A phenylalanine on a loop of bacterial dihydrofolate reductase, flanked by two prolines, marks the site we are looking at today. Our binder is a 78-residue miniprotein that meets this enzyme with its strands and one helix. Every structure and binding effect described here is a prediction, and nothing has been measured.

Here is the target: MILSLIYARSENHVIGRDGKLPWRLPEDFRHFKRTTLGHPIIMGRRTFEDHNAVLPGRTNIVLTRNPDFPFPGITARRTLDDALAPYRDTDEEVFIIGGAGLFAEAFPMADRVYETVVHAEVEGDVVLSAFDFSGWNHEVLMEHPVDERHEIGFTVTRRSRMSHE

And here is the starting binder: SEIKSIEVKENPEYYYLEVVTEDGVKYFPLPKSKLESISVSDLLDRIARFIEEEHFDAIREALRKFYREQGMPEELIK

Structure prediction before any mutation:
């Protein structure tokens, strides 16, 4: 199993405001879709509700303590460990897509982090503490300037934990 | 792709929009507790990236009809 985190943050580490992103970046969303399509995605219940969508072409896994959380097109699990268990002995890439608490819980066991940095400081009510990437490999996947559809530029990187022998 | 149906359905905690096309089914949940705090326009802004541009007007009209049926004020229906 490859455990991956995927998120976008501002320079001041904001990842959300009022249940949505404080920016609109179509090409960052295309990156998110392309990267996660065909893979399991794991999210907290608040993140599920804030999306207002079951994401097509992906196994949507929602973490909730409610055993009667039935919704068409999702799989409910109680804990991160329960959500990961079916994938541990597979070659699957599994994505954590939010929120901040789940990113923090998953980071110690993560193999990859897809980080979009939006080139601005913004106000928001969801902040993600900086992760320590010491000893990680990194690769710039995209640099996107300001353009007609993007009021703010951004950089997408993939950080990878070095294989342990 | 062509829309085959657009329906608002519900379970105990959610209203949800079901959009059936030739390519499959999409689901858009709205917590029942948030109906009076999220406008049609705000909901469309949240889901716009997940819908095809050609379906936007049909989805907006379905949501407006649903909000009117729920007795929502015009500020939320706009």

That phenylalanine is the target's F71, and the binder's Y14, Y16, Y27 and P29 gather around it. The binder's third strand runs alongside target residues N52 to P56, while its first helix reaches toward the target's K20 and F29. Each candidate is made from the running best, initially this starting design, and compared with it.

We begin with F50K, a variant whose predicted binding falls far below that of the running best. The binder's F50, on the first helix, rests against the target's F29, A53 and L55. Lysine gives up L55, reaches F32 and hydrogen-bonds to N52, while the binder's P29 loses its hold on N52 and its Y14 leaves the target's F48. The cost may lie partly in that loosening along the strands.

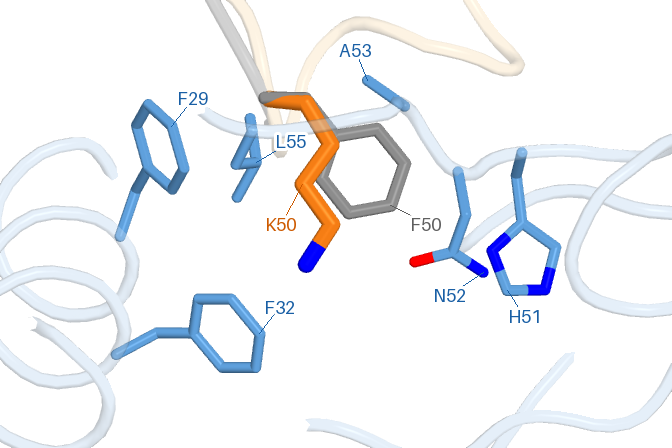
F50K near target F29, N52, A53 and L55, with the old binder laid onto the new pose, the old side chain gray, the new one orange and target residues blue. Dashes in these pictures mark polar contacts in a single prediction; the description keeps to bonds found in a majority of the models.

Following E13A/R49E, predicted affinity increases over the running best. The binder's loop position 13 gives up a salt bridge to the target's R45 and touches D68 instead. On the helix, position 49 still leans on the target's F29, but as glutamate it also pairs with K33. An acid plausibly suits this basic neighborhood, though neither substitution is tested alone. We carry both forward.

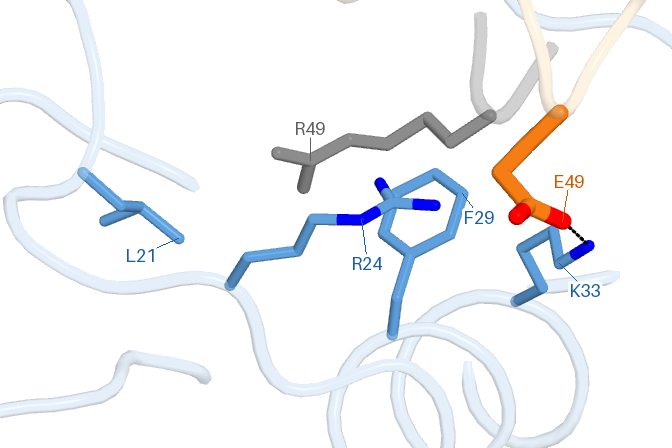
R49E among the target's L21, R24, F29 and K33.

Introduced into the running best, P29L produces a predicted gain in binding. This third-strand position keeps its target neighbors, F48, N52, A53 and F71, and adds a backbone-to-backbone hydrogen bond with N52. Proline has no amide hydrogen to donate, so leucine probably helps by supplying one while still filling a hydrophobic space. The salt bridge to the target's K33 drops out, but we keep the leucine.

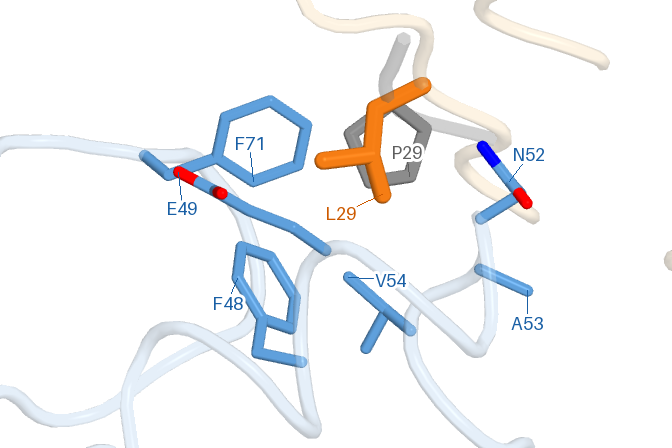
P29L beside the target's F48, N52, A53 and F71.

In modelled binding, the A13P/L43Q candidate underperforms the running best by a wide margin. Proline finds the target's P70, but glutamine on the helix only grazes the target's N52, where leucine sits snugly. The binder's L29 also loses the target's F48 and A53, along with a hydrogen bond to N52. Either a stiffer loop or a more polar helix face could be unsettling the strand.

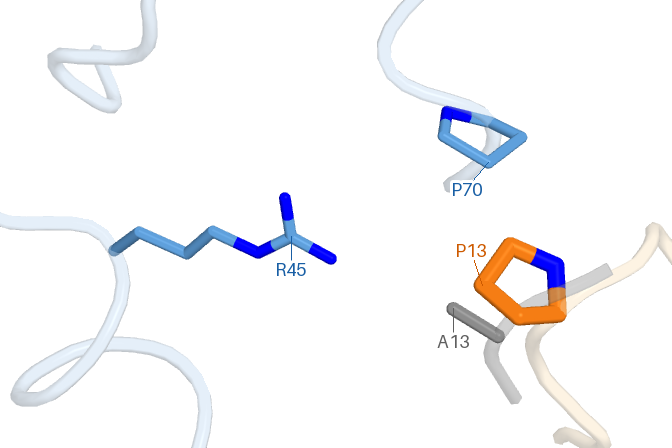
A13P with the target's R45 and P70.

After D42E, computed affinity stays about level with the running best. The binder's D42 pairs with the target's K20 in the starting design, but by now it has no stable partner, and the longer glutamate merely brushes that lysine. Little seems to be at stake in this exchange of acids, and aspartate stays.

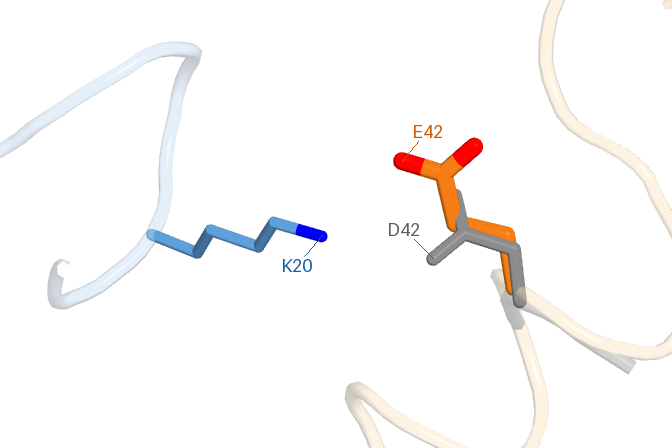
D42E next to the target's K20.

Added to the running best, F50K/F66M brings a gain in predicted binding. This time lysine keeps the target's F29, A53 and L55 and hydrogen-bonds to the backbone of H51, while the binder's R46 engages the backbone of target D18 and G19. Position 66, on the second helix, has no lasting target contact before or after. Recall that F50K alone fares badly in the starting design. The difference could come from M66 or from the substitutions adopted since, and the contacts cannot tell us which. The pair is carried forward.

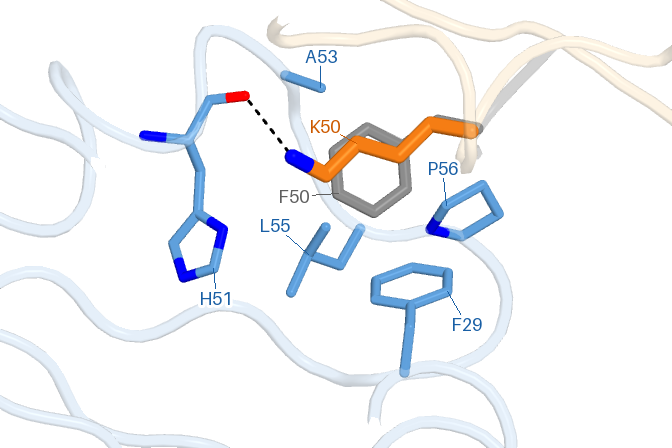
F50K with the target's F29, H51, A53 and L55.

The L29M/K50R variant's expected binding parallels that of the running best. Methionine preserves the backbone bonds to the target's N52 and trades contact with target A53 for target E49. Arginine stays on the target's F29 and L55 but lets go of A53 and the H51 backbone. Both long, flexible side chains appear tolerable, and neither is adopted.

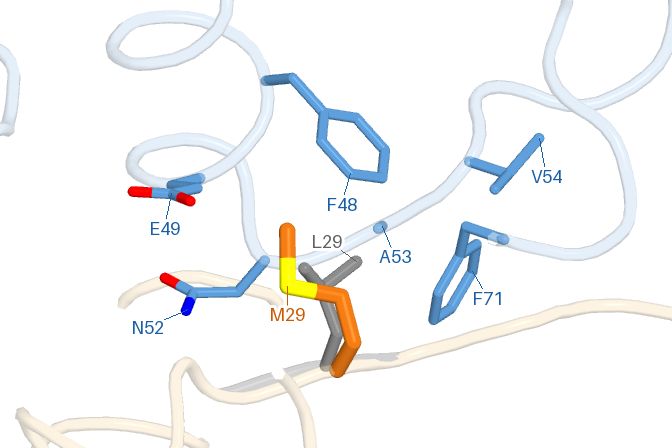
L29M among the target's F48, E49, N52 and F71.

With L29N, predicted affinity decreases relative to the running best. Asparagine makes the same backbone bonds to the target's N52 and still touches F48 and F71, losing only A53. Since the backbone pairing survives, the likely problem is a polar amide placed against aromatic rings, where it sheds water for little return.

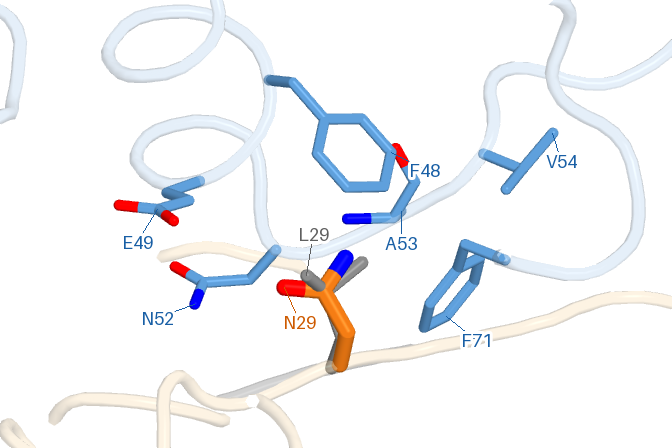
L29N beside the target's F48, N52, A53 and F71.

Placed in the running best, Y27H/A48L produces no net change in modelled binding. Histidine retains tyrosine's backbone bond to the target's V54 and its contacts with V54, F71 and P72, suggesting that a smaller ring can serve. On the helix, leucine settles against the target's R24, which alanine hardly reaches. The effects may be small or may cancel, and the running best stands.

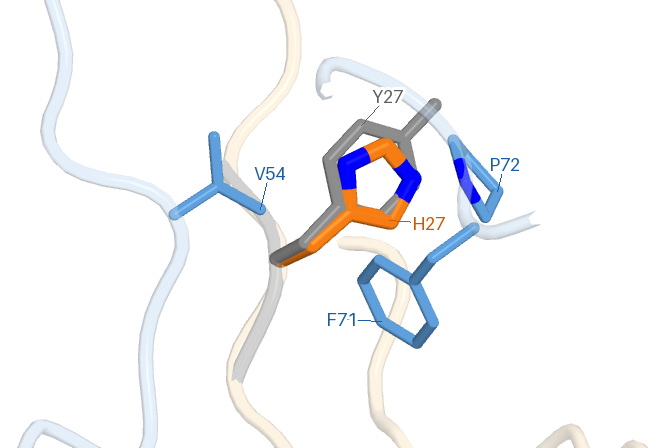
Y27H with the target's V54, F71 and P72.

The L29I/K50R candidate is predicted to bind less well than the running best. Isoleucine keeps the backbone bonds to the target's N52 but loses A53, and arginine again gives up the target's A53 and H51. We have already seen this arginine do no net harm alongside methionine, so suspicion falls on isoleucine. Its branch next to the backbone may fit this space poorly.

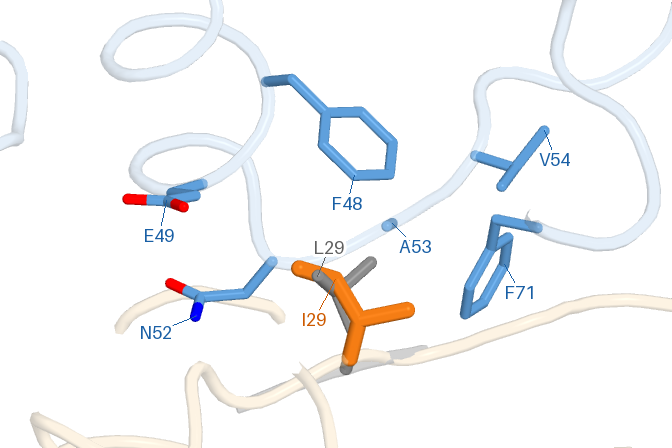
L29I near the target's F48, N52, A53 and F71.

Following F28D/R46D, computed affinity drops steeply from the running best. The binder loses an aromatic ring against the target's A53, and an arginine bonded to the backbone of target D18 and G19. The new D46 does pair with the target's K20, but the binder shifts, and the backbone bond to target V54 passes from binder position 27 to 28. That suggests a strand slipping out of register, though we cannot assign it to either aspartate alone.

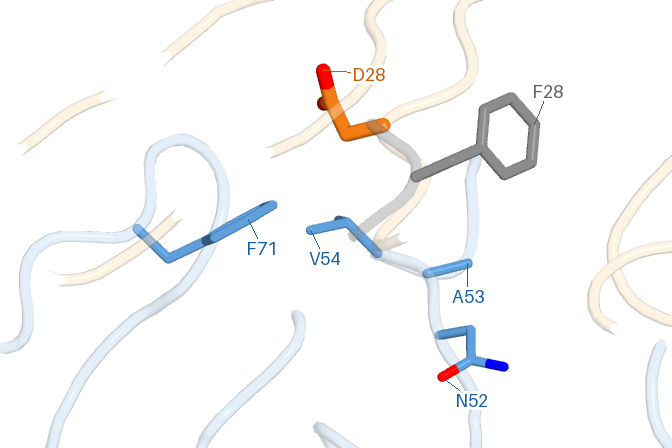
F28D with the target's N52, A53, V54 and F71.

Introducing P31D/K50P leaves predicted binding about where the running best has it. At position 31, aspartate replaces a packing contact with a like charge near the target's E49. Proline at 50 keeps only the target's F29. Elsewhere, the binder's K34 gains a salt bridge to target D50, and its A48 gains a backbone bond to target H51. These gains may offset the losses, and we keep neither substitution.

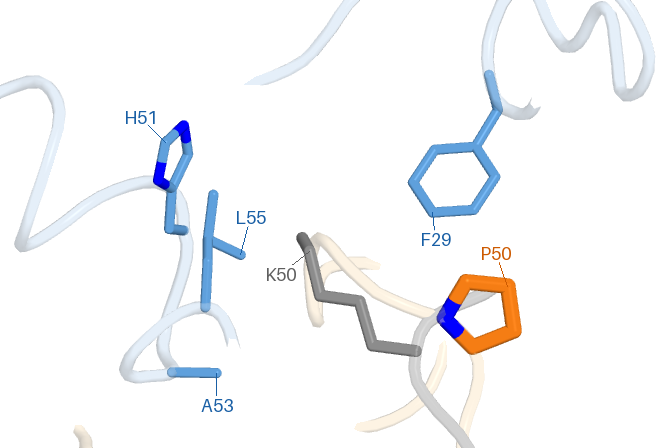
K50P near the target's F29, H51, A53 and L55.

The L43Y/E49R variant's modelled binding trails far behind the running best. Tyrosine stays against the target's N52 and adds a hydrogen bond to its backbone. The binder's E49, however, by now pairs with the target's R24, and arginine turns that attraction into a meeting of positive charges. Contact with target P26 goes too, and the binder's K50 leaves target F29. Repulsion is a reasonable explanation, although tyrosine's bulk may contribute.

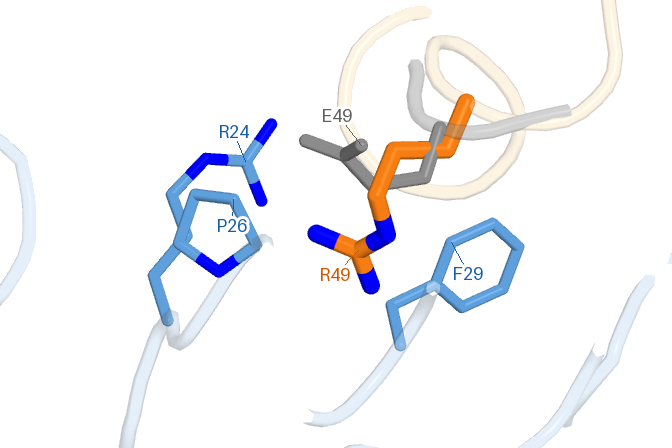
E49R beside the target's R24, P26 and F29.

After Y27R/L29F, expected affinity decreases against the running best. Arginine keeps tyrosine's contacts with the target's V54, F71 and P72, while phenylalanine keeps leucine's partners and adds the target's E49. The visible loss is between the binder's Y14 and the target's F48. The contacts explain little here, but the new ring may crowd Y14, or the charge may sit poorly on a nonpolar patch.

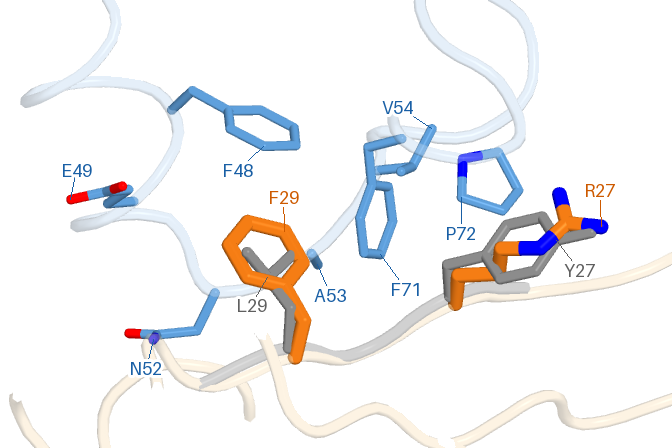
Y27R/L29F among the target's F48, N52, V54, F71 and P72.

Introduced into the running best, L29Y produces a large loss in predicted binding. Tyrosine retains the backbone bonds to the target's N52, touches F48 and V54, and hydrogen-bonds to the backbone of P72. Yet it stops packing against N52, A53 and F71, and the binder's Y27 also comes off the target's F71. The side chain is probably too large for the space leucine occupies.

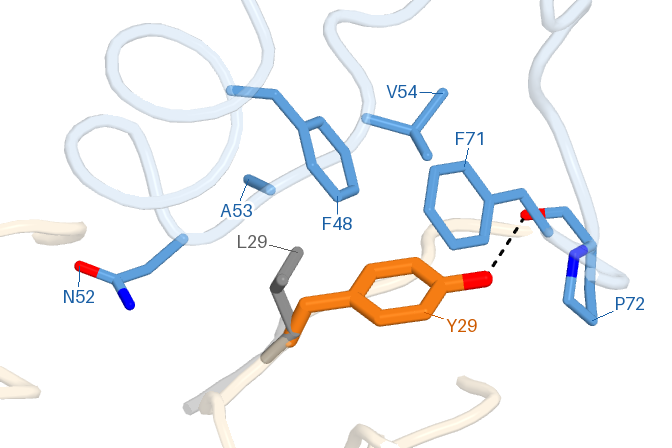
L29Y with the target's F48, V54, F71 and P72.

In predicted binding, the Y16E/Y27F candidate falls far short of the running best. Both binder tyrosines normally lie against the target's F71 and P72. The variant cannot be placed reliably on the target, so we have no new contacts to interpret. Replacing a ring with an acid at 16 seems harsher than removing a hydroxyl at 27, but that remains conjecture.

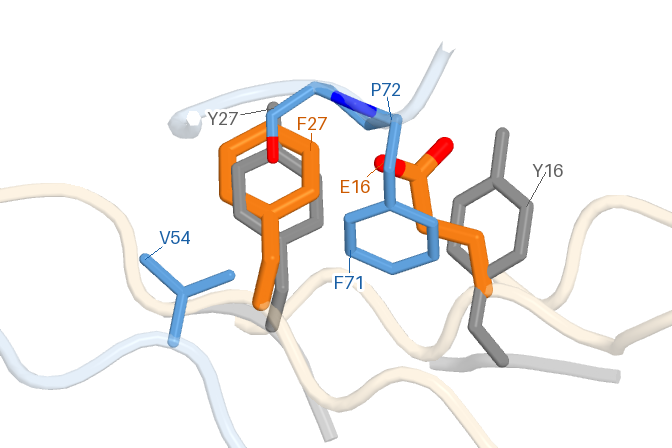
Y16E/Y27F laid onto the earlier design's pose, with the target's V54, F71 and P72.

The best design overall therefore carries E13A/P29L/R49E/F50K/F66M. It is predicted to bind far better than the starting design, and its interface is modelled with confidence.

Here is its sequence: SEIKSIEVKENPAYYYLEVVTEDGVKYFLLPKSKLESISVSDLLDRIAEKIEEEHFDAIREALRKMYREQGMPEELIK

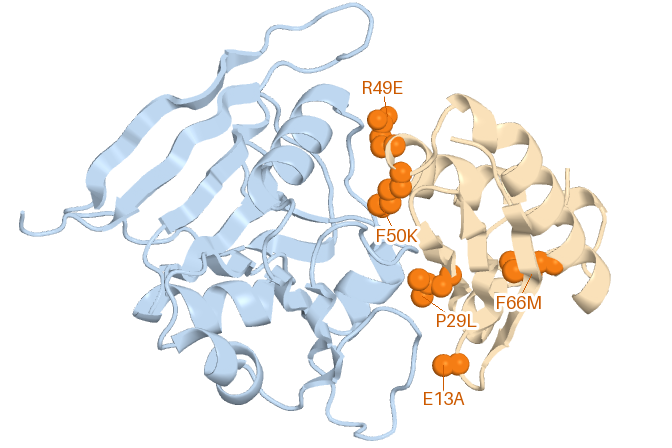
The whole final complex, with the target pale blue, the binder pale orange and the side chains that differ from the start as orange spheres.

So what does this target want? The predictions favor a binder strand whose positions 27 and 29 pair with the backbone of target V54 and N52, with rings at binder positions 14, 16 and 27 around the target's F71. Position 29 gives the clearest lesson: it needs a free backbone amide and a medium-sized hydrophobic side chain. Leucine suits it and methionine appears acceptable, while proline, asparagine and tyrosine fare worse, as do the pairs containing isoleucine or phenylalanine.

Along the binder's helix, the evidence comes mostly from paired substitutions. The predictions favor leucine at 43 against target N52, arginine at 46 toward the backbone of target D18 and G19, and an acid at 49 near target R24. Lysine at 50 can lie against target F29, but its value depends on the rest of the binder. They argue against a positive charge facing the target's R24, against acids in place of the rings at binder positions 16 and 28, and against buying a new hydrogen bond at the expense of the packing around the target's F48 and F71.